Side-chain preferences of a minibinder against a UspA domain protein

The target is a UspA domain-containing protein from Aeromicrobium, a member of the universal stress protein family. The sequence used may be a single domain of it.

Target sequence: MTIAVAYRPDEFGRAALEWAAEHATTVDESIIVINISRGEPRLDAGFARGRDIQDMTEGLQSKGVSIEVRQTVGDNVSEAVLFEAEQAGATMIVVGIRRRSPVGKMLMGSVAQSILLDASVPVVAVKP

Starting design, a minibinder of 63 residues: DRVRFLRTFEENGYLIQEFRYITPKGKPKPVFFVSKISDDPEENAKVATPEENAQLLRERFGL

This is the structural model for those sequences.
């Protein structure tokens, strides 16, 4: 069984991956980390540097986590995440979402919202 | 109602809220909201209640 993580090199992506890694260890499942850039990767803060993501995966692999990374470019980030998760045979998608804002307002990024709406598998929304 | 709160539970230091979303085609899909449990009460107070998360799902799914 494969858990897909919609990853960004920010607090939301790290929270999602942290939960997924702990869960995967508990249930003995593998992880695919999906990182999508809308355009020029070196200009996109949402795109992880290859060395950093390699270091992350090596750290998790040393703890017994089976993990694979897919970094690619896509005009529509949520569609690309869903596509890559489906291609990997993922049975679950993990995304990071914003904590509750001031009373009466909930905030969710457009990518996370689209994944929650369109995913064909269970979605886990992790708050940092 | 296409969004149903099922339960809240704790696992591995996380608070988990389980929902069932029923797609327009009638297929039930599990949705989980997960927050790390903090020793700081102010941080735990920032965690959305099940009612708030249910409303978020309804608003984002056009209900």
């Amino acid at each position: 069984m494969t858990i897909a993580v919609a990853y960004r090199p920010d607090e939301f992506g790290r929270a999602a991956l942290e939960w997924a890694a702990e869960h995967a260890t508990t249930v003995d499942e593998s992880i695919i980390v999906i990182n999508i850039s809308r355009g020029e990767p070196r200009l996109d803060a949402g795109f992880a540097r290859g060395r950093d993501i390699q270091d992350m995966t090596e750290g998790l692999q040393s703890k017994g986590v089976s993990i694979e990374v897919r970094q690619t470019v896509g005009d529509n980030v949520s569609e690309a995440v869903l596509f890559e998760a489906e291609q990997a045979g993922a049975t679950m998608i993990v995304v990071g979402i914003r904590r509750r804002s001031p009373v009466g307002k909930m905030l969710m990024g457009s990518v996370a919202q689209s994944i929650l709406l369109d995913a064909s598998v269970p979605v886990v929304a992790v708050k940092p | 109602d296409r969004v149903r709160f099922l339960r809240t539970f704790e696992e591995n230091g996380y608070l988990i809220q389980e929902f069932r979303y029923i797609t327009p085609k009638g297929k039930p899909k599990p949705v989980f909201f997960v927050s790390k449990i903090s020793d700081d009460p102010e941080e735990n107070a920032k965690v959305a209640t099940p009612e708030e998360n249910a409303q978020l799902l309804r608003e984002r799914f056009g209900l």

The site centres on the target strand from Val123 to Lys127. It also takes in a helix bearing Glu18, Trp19, Glu22, His23 and Thr26, a loop with Arg99, Arg100 and the nonpolar run from Met106 to Met108, and a helix bearing Gln113, Leu116 and Leu117. The binder pairs its third strand with the target strand and lays its second helix against the loop and the helical leucines. All structures and outcomes described here come from computation, and none has been measured in the laboratory. Each candidate is made from, and compared with, the best design so far, called the baseline.

1. The first candidate carries F61L in the binder's second helix, where Phe61 rests on the target's Leu116 and Leu117. It ranks higher, and the edit enters the baseline. Leu61 keeps both neighbours and also reaches the target's Gln113, which suggests that a branched aliphatic side chain fits this helical surface better than a flat ring.

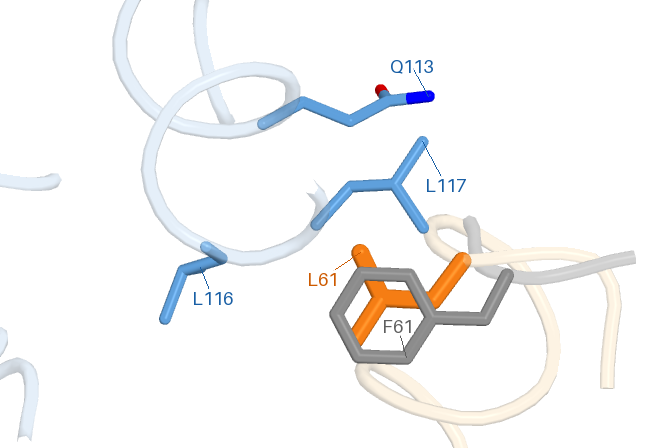
The F61L edit, with the old side chain in gray, the new one in orange and the target's Gln113, Leu116 and Leu117 in blue. Throughout, dashed lines are the polar contacts of just the one model drawn; the discussion ignores those that don't recur across predictions.

2. In the binder's second strand, Y14L replaces a tyrosine that lies against the target's Trp19 and Glu22. The predicted loss is large, and Tyr14 stays. The candidate cannot be placed reliably on the target, so its contacts offer no explanation, although leucine lacks both the ring and the polar group of tyrosine.

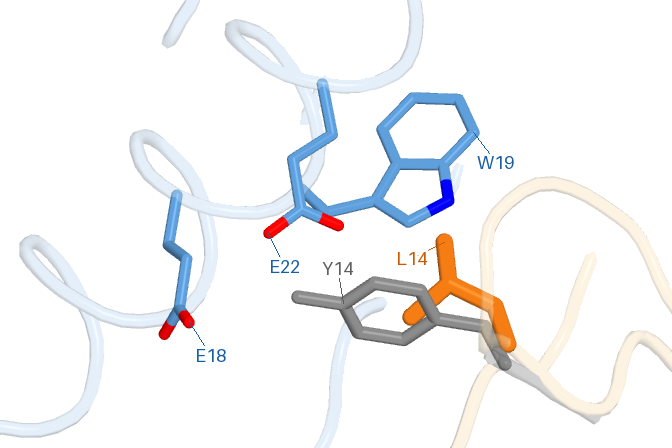
The Y14L variant laid onto the earlier design's pose, beside the target's Glu18, Trp19 and Glu22.

3. N12G removes the side chain of Asn12, a binder loop residue that hydrogen bonds to the target's Thr26. This candidate comes out far behind in the prediction and is set aside. No dependable model of its complex is obtained. Glycine cannot make the side-chain bond and may also loosen the loop, and either effect could contribute.

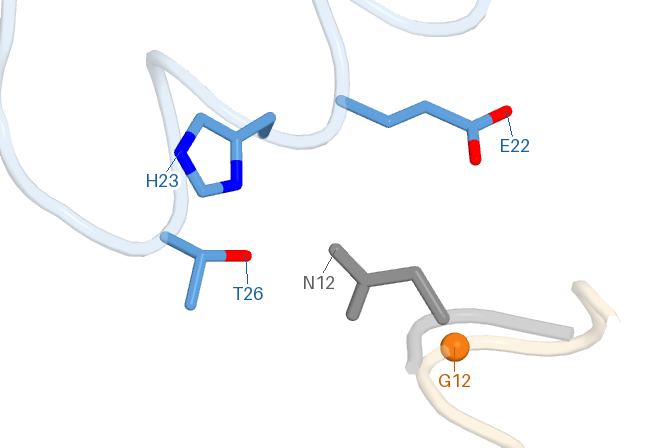
The N12G edit with the target's Glu22, His23 and Thr26.

4. R60N alters the binder's second helix, where Arg60 leans on the target's Gln113 and hydrogen bonds to it through both side chain and backbone. The modelled interaction gets much stronger, and this candidate becomes the baseline. Asn60 retains the backbone bond to Gln113, hydrogen bonds to the target backbone at Met106 and Met108, and sits against Leu107 and Met108. Elsewhere, the binder's Tyr21, Thr23 and Leu56 gain contact with the target's Leu116, Leu117 and Leu107, respectively. A short neutral amide probably suits the loop's exposed backbone and lets the surrounding surfaces settle together.

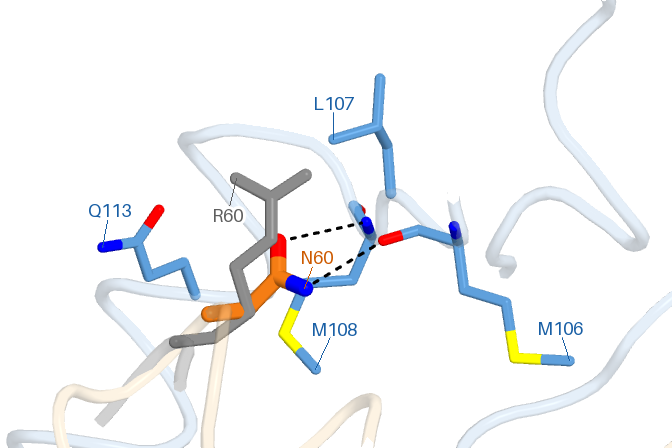
The R60N edit among the target's Met106, Leu107, Met108 and Gln113.

5. Y14F takes the hydroxyl off the binder's Tyr14, which in this baseline touches the target's Trp19. The candidate ranks far lower and is not kept. Phe14 lies against the target's Glu18, Trp19 and Glu22, so lost packing does not explain the result. A polar group may matter beside these glutamates, even though the baseline shows no hydrogen bond from the hydroxyl to the target.

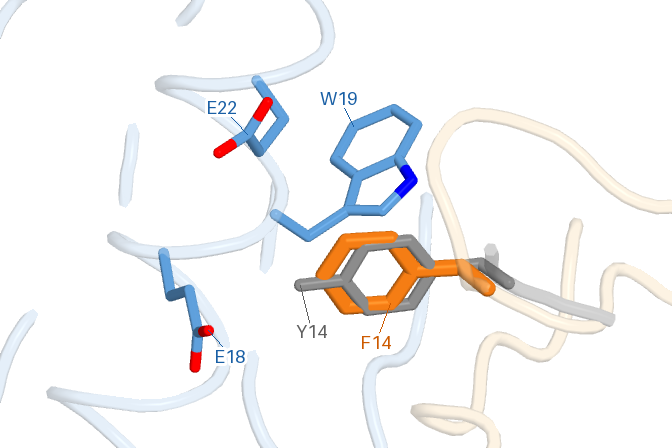
The Y14F edit beside the target's Glu18, Trp19 and Glu22.

6. In the binder's third strand, P30T replaces a proline that rests on the target's Pro122. The result is a predicted gain, and the edit is carried forward. Thr30 still touches Pro122 and adds a main-chain hydrogen bond with the target's Val123. The binder's Val31 now also meets Val123, and the Asn60 side chain engages the target's Gln113, while the binder's Lys29 gives up its bonds to the backbone of Leu116 and Leu117. Proline has no backbone NH to donate, so replacing it probably allows the strand pairing to extend.

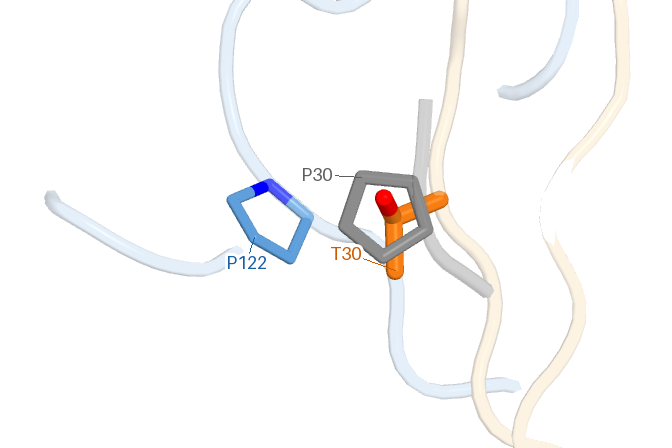
The P30T edit next to the target's Pro122.

7. K46R exchanges one basic residue for another in the binder's first helix, where Lys46 only grazes the target's Arg99 and Arg100. The ranking is essentially unchanged, and the baseline stands. Arg46 brings its positive charge near that of Arg99, and the binder's Asn60 loses hold of the target's Gln113. Neither change carries an evident cost, perhaps in part because position 46 is peripheral.

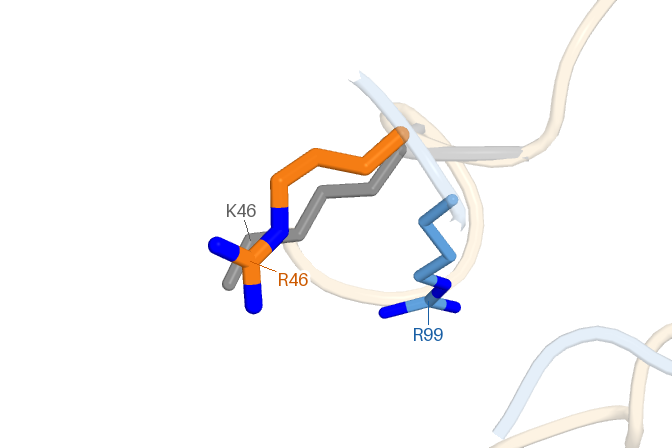
The K46R edit with the target's Arg99.

8. Y14I puts a branched aliphatic residue in place of the binder's Tyr14, which now contacts the target's Trp19 and Glu22. The modelled interaction gets much weaker, so the edit is dropped. Ile14 touches Trp19 alone. The binder's Glu11 loses a hydrogen bond to the target's His23, and its Leu56 parts from Leu107. New contacts from the binder's Lys29 and Phe32 to the target's Asp118 and Pro122 apparently do not compensate. Once more, a purely nonpolar side chain seems ill suited here.

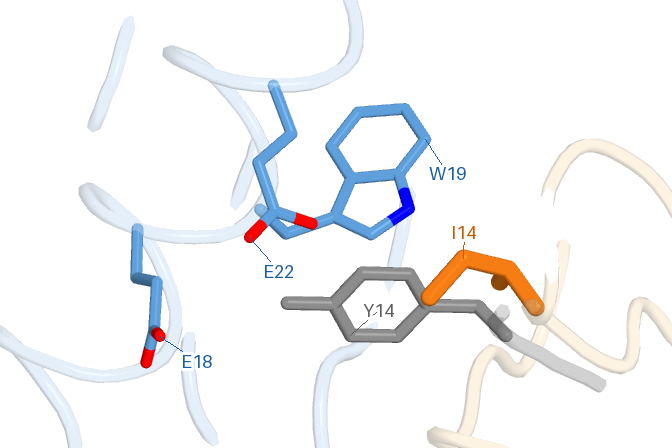
The Y14I edit facing the target's Glu18, Trp19 and Glu22.

9. F32Y adds a hydroxyl to Phe32 of the binder's third strand, which pairs with the target backbone at Val123 and Ala125 and lies over Val124. The prediction is about level, and Phe32 is retained. Tyr32 makes the same contacts, so the ring and main chain appear to do the work.

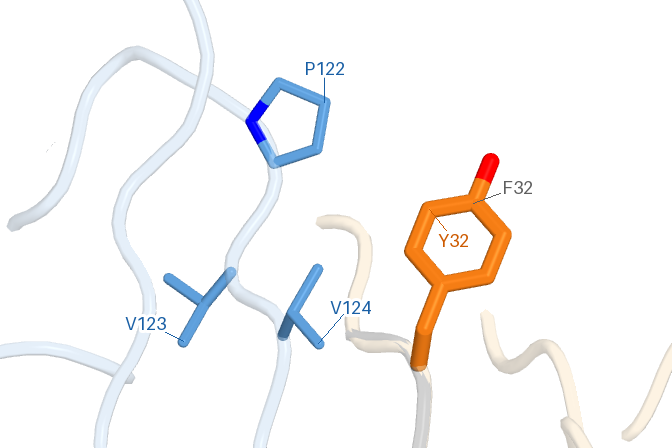
The F32Y edit alongside the target's Pro122, Val123 and Val124.

10. With Y14M, a flexible thioether replaces the binder's tyrosine against the target's Trp19 and Glu22. A large predicted loss follows, leaving the baseline as it is. Met14 touches Trp19 but not Glu22, and the salt bridge from the binder's Lys36 to the target's Glu18 disappears. Flexibility seems no substitute for a side chain that can donate a hydrogen bond.

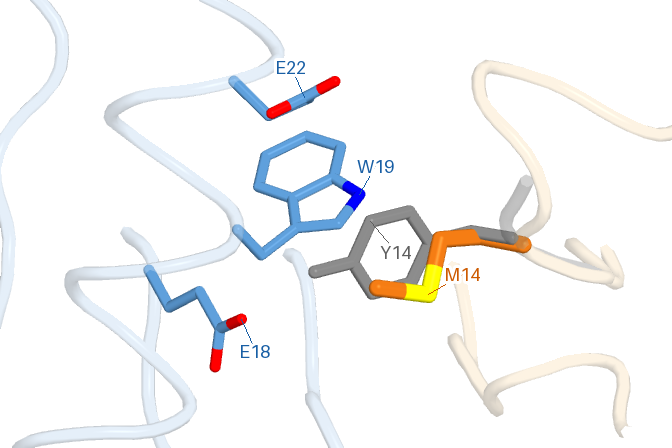
The Y14M edit near the target's Glu18, Trp19 and Glu22.

11. T30L changes the binder's Thr30, which touches the target's Pro122 and pairs with the backbone of Val123. The candidate ranks about equally, so Thr30 remains. Leu30 preserves both interactions, although the binder's Asn60 loses its contacts with the target's Gln113. That such different side chains perform alike supports the inference that the backbone NH is what counts at position 30.

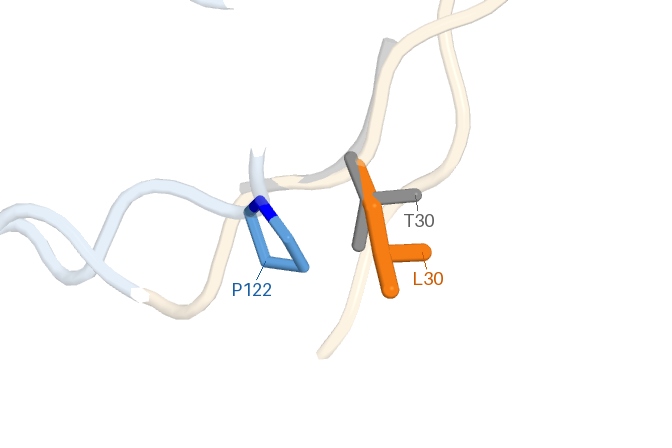
The T30L edit beside the target's Pro122.

12. N60Q lengthens the binder's Asn60, which hydrogen bonds to the target's Gln113 and the backbone of Met106 and Met108 while touching Leu107, Met108 and Gln113. There is no clear predicted gain or loss, and Asn60 stays. Gln60 keeps everything except the bond to Met106, suggesting that a neutral amide of either length suits this loop.

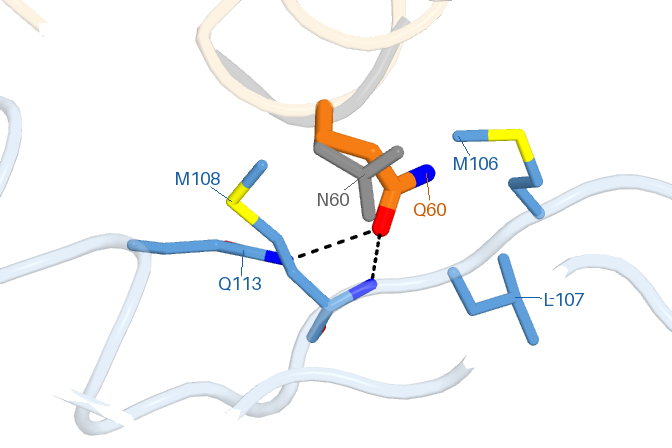
The N60Q edit among the target's Met106, Leu107, Met108 and Gln113.

13. Y14T places a small hydroxyl-bearing residue where the binder's Tyr14 meets the target's Trp19 and Glu22. It comes out roughly even in the prediction and is not adopted. Thr14 touches only Trp19. The binder's Glu11 gains packing on the target's His23, while its Val34 and Asn60 lose contact with Val124 and Gln113, respectively. The contacts do not explain why threonine fares so much better than the similarly branched isoleucine, but it does share a hydroxyl with tyrosine.

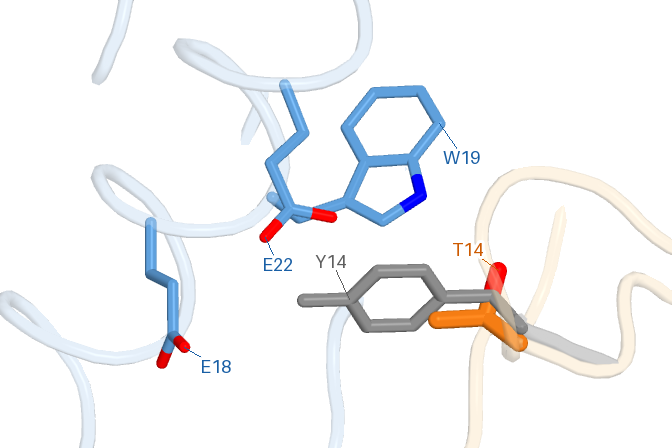
The Y14T edit with the target's Glu18, Trp19 and Glu22.

14. K46A removes the charge and most of the side chain of the binder's Lys46, which lies just within reach of the target's Arg99 and Arg100. The modelled interaction stays much the same, and the baseline is kept. Ala46 only brushes Arg99. With lysine, arginine and alanine all comparable, this position probably contributes little.

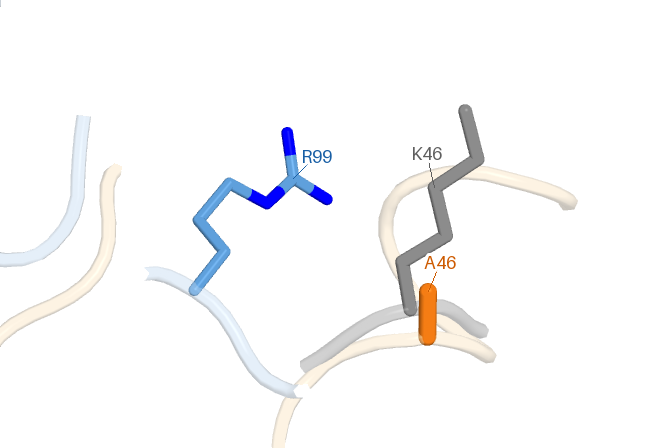
The K46A edit near the target's Arg99.

15. Y14W sets an indole in place of the binder's phenol ring against the target's Trp19 and Glu22. The candidate ranks alongside the baseline, which keeps Tyr14. Trp14 contacts the target's Glu18, Trp19 and Val126 and hydrogen bonds to Glu22. The wider contact brings no clear advantage, but the tolerance of an indole NH fits a preference for a hydrogen-bond donor.

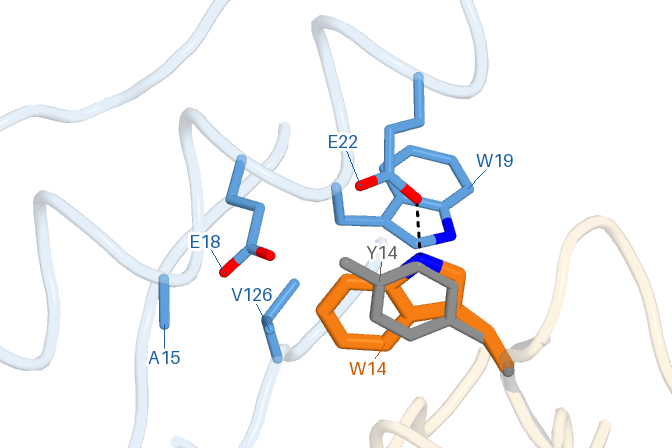
The Y14W edit with the target's Ala15, Glu18, Trp19, Glu22 and Val126.

16. V34F enlarges Val34 in the binder's third strand, which sits among the target's Trp19, Val124 and Val126 and pairs with the backbone of Ala125 and Lys127. It comes out behind in the prediction, and valine is kept. Phe34 holds the same contacts, but the binder's Glu11 and Asn12 lose their hydrogen bonds to the target's His23 and Thr26, and its Phe32 leaves Val124. The extra bulk probably pushes neighbouring parts of the binder out of place.

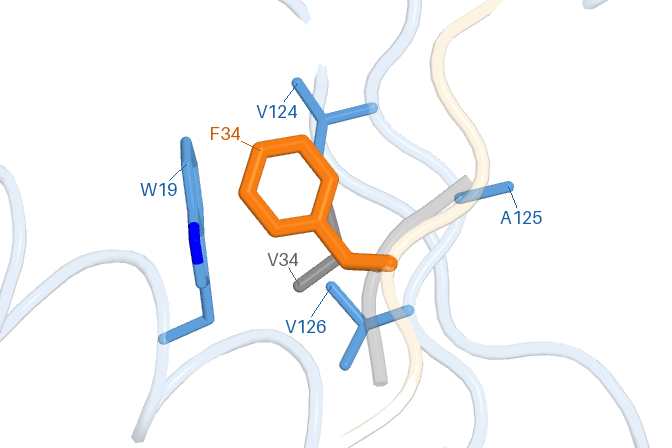
The V34F edit against the target's Trp19, Val124, Ala125 and Val126.

17. S35E introduces an acid at Ser35 of the binder's third strand, which has only marginal contact with the target's Lys127. The ranking hardly moves, so the edit is not carried forward. Glu35 lies along Lys127 and forms a salt bridge with it, and the binder's Glu11 and Asn12 gain packing on the target's His23 and Glu22. However, the binder's Glu43 loses its salt bridge to Arg99, which may offset these additions.

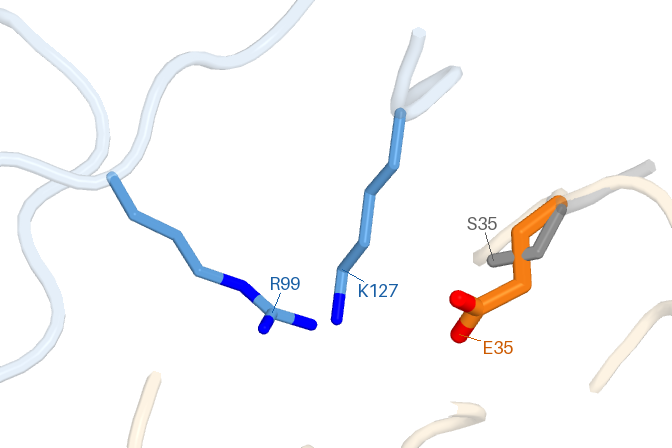
The S35E edit with the target's Arg99 and Lys127.

18. V34W puts tryptophan where the binder's Val34 meets the target's Trp19, Val124 and Val126. The modelled interaction becomes far weaker, and the baseline is unchanged. Trp34 keeps the backbone pairing and the contacts with Trp19 and Val124, but trades Val126 for the target's His23. The binder's Glu11 and Asn12 again lose their hydrogen bonds, and its Thr30 separates from the target's Pro122. The penalty grows from phenylalanine to tryptophan, as expected if space here is limited.

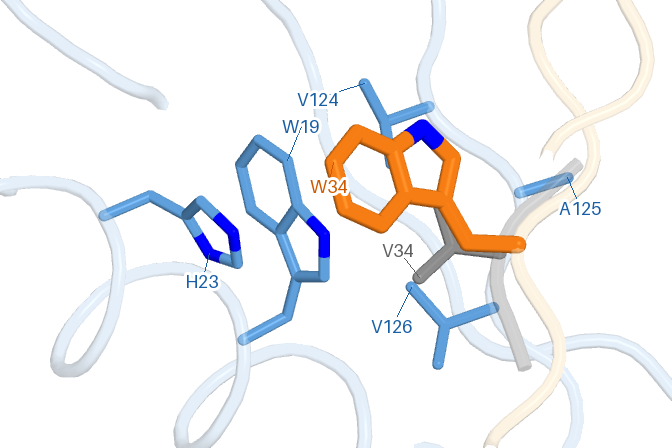
The V34W edit among the target's Trp19, His23, Val124, Ala125 and Val126.

The best design overall is candidate 6, which combines F61L, R60N and P30T. It ranks far higher than the starting design, and its interface is predicted with confidence.

Final sequence: DRVRFLRTFEENGYLIQEFRYITPKGKPKTVFFVSKISDDPEENAKVATPEENAQLLRENLGL

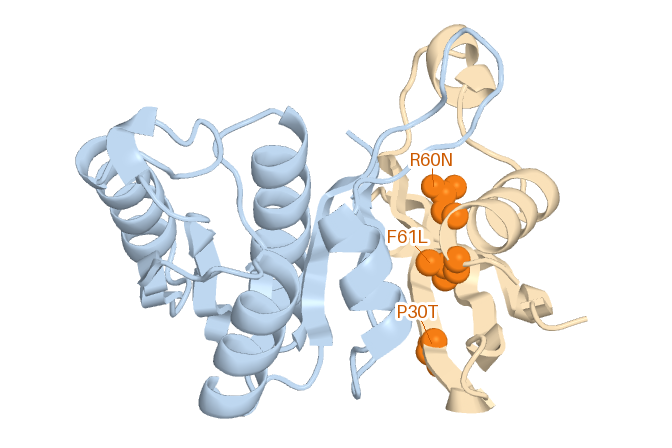
The whole final complex, with the target in pale blue, the binder in pale orange and the side chains that differ from the start as orange spheres.

Against this target, the predictions favor a binder strand that pairs with the target's Val123, Ala125 and Lys127 through binder positions 30, 32 and 34. Position 30 does better with a free backbone NH, from threonine or leucine, than with proline. Position 32 accepts phenylalanine or tyrosine, whereas position 34 favors compact valine over large aromatic rings. In the binder's second helix, a neutral amide is preferred to arginine at position 60, facing the target backbone around Met108, and leucine is preferred to phenylalanine at position 61, against the target's Leu116 and Leu117.

Along the target helix bearing Trp19, the predictions favor keeping the binder's Asn12 rather than glycine, and placing tyrosine, threonine or tryptophan at position 14. Leucine, isoleucine, methionine and phenylalanine all bring large predicted losses there, which points to a need for a hydrogen-bond donor, although the modelled contacts do not establish it. Changes of charge at binder positions 35 and 46 make little predicted difference.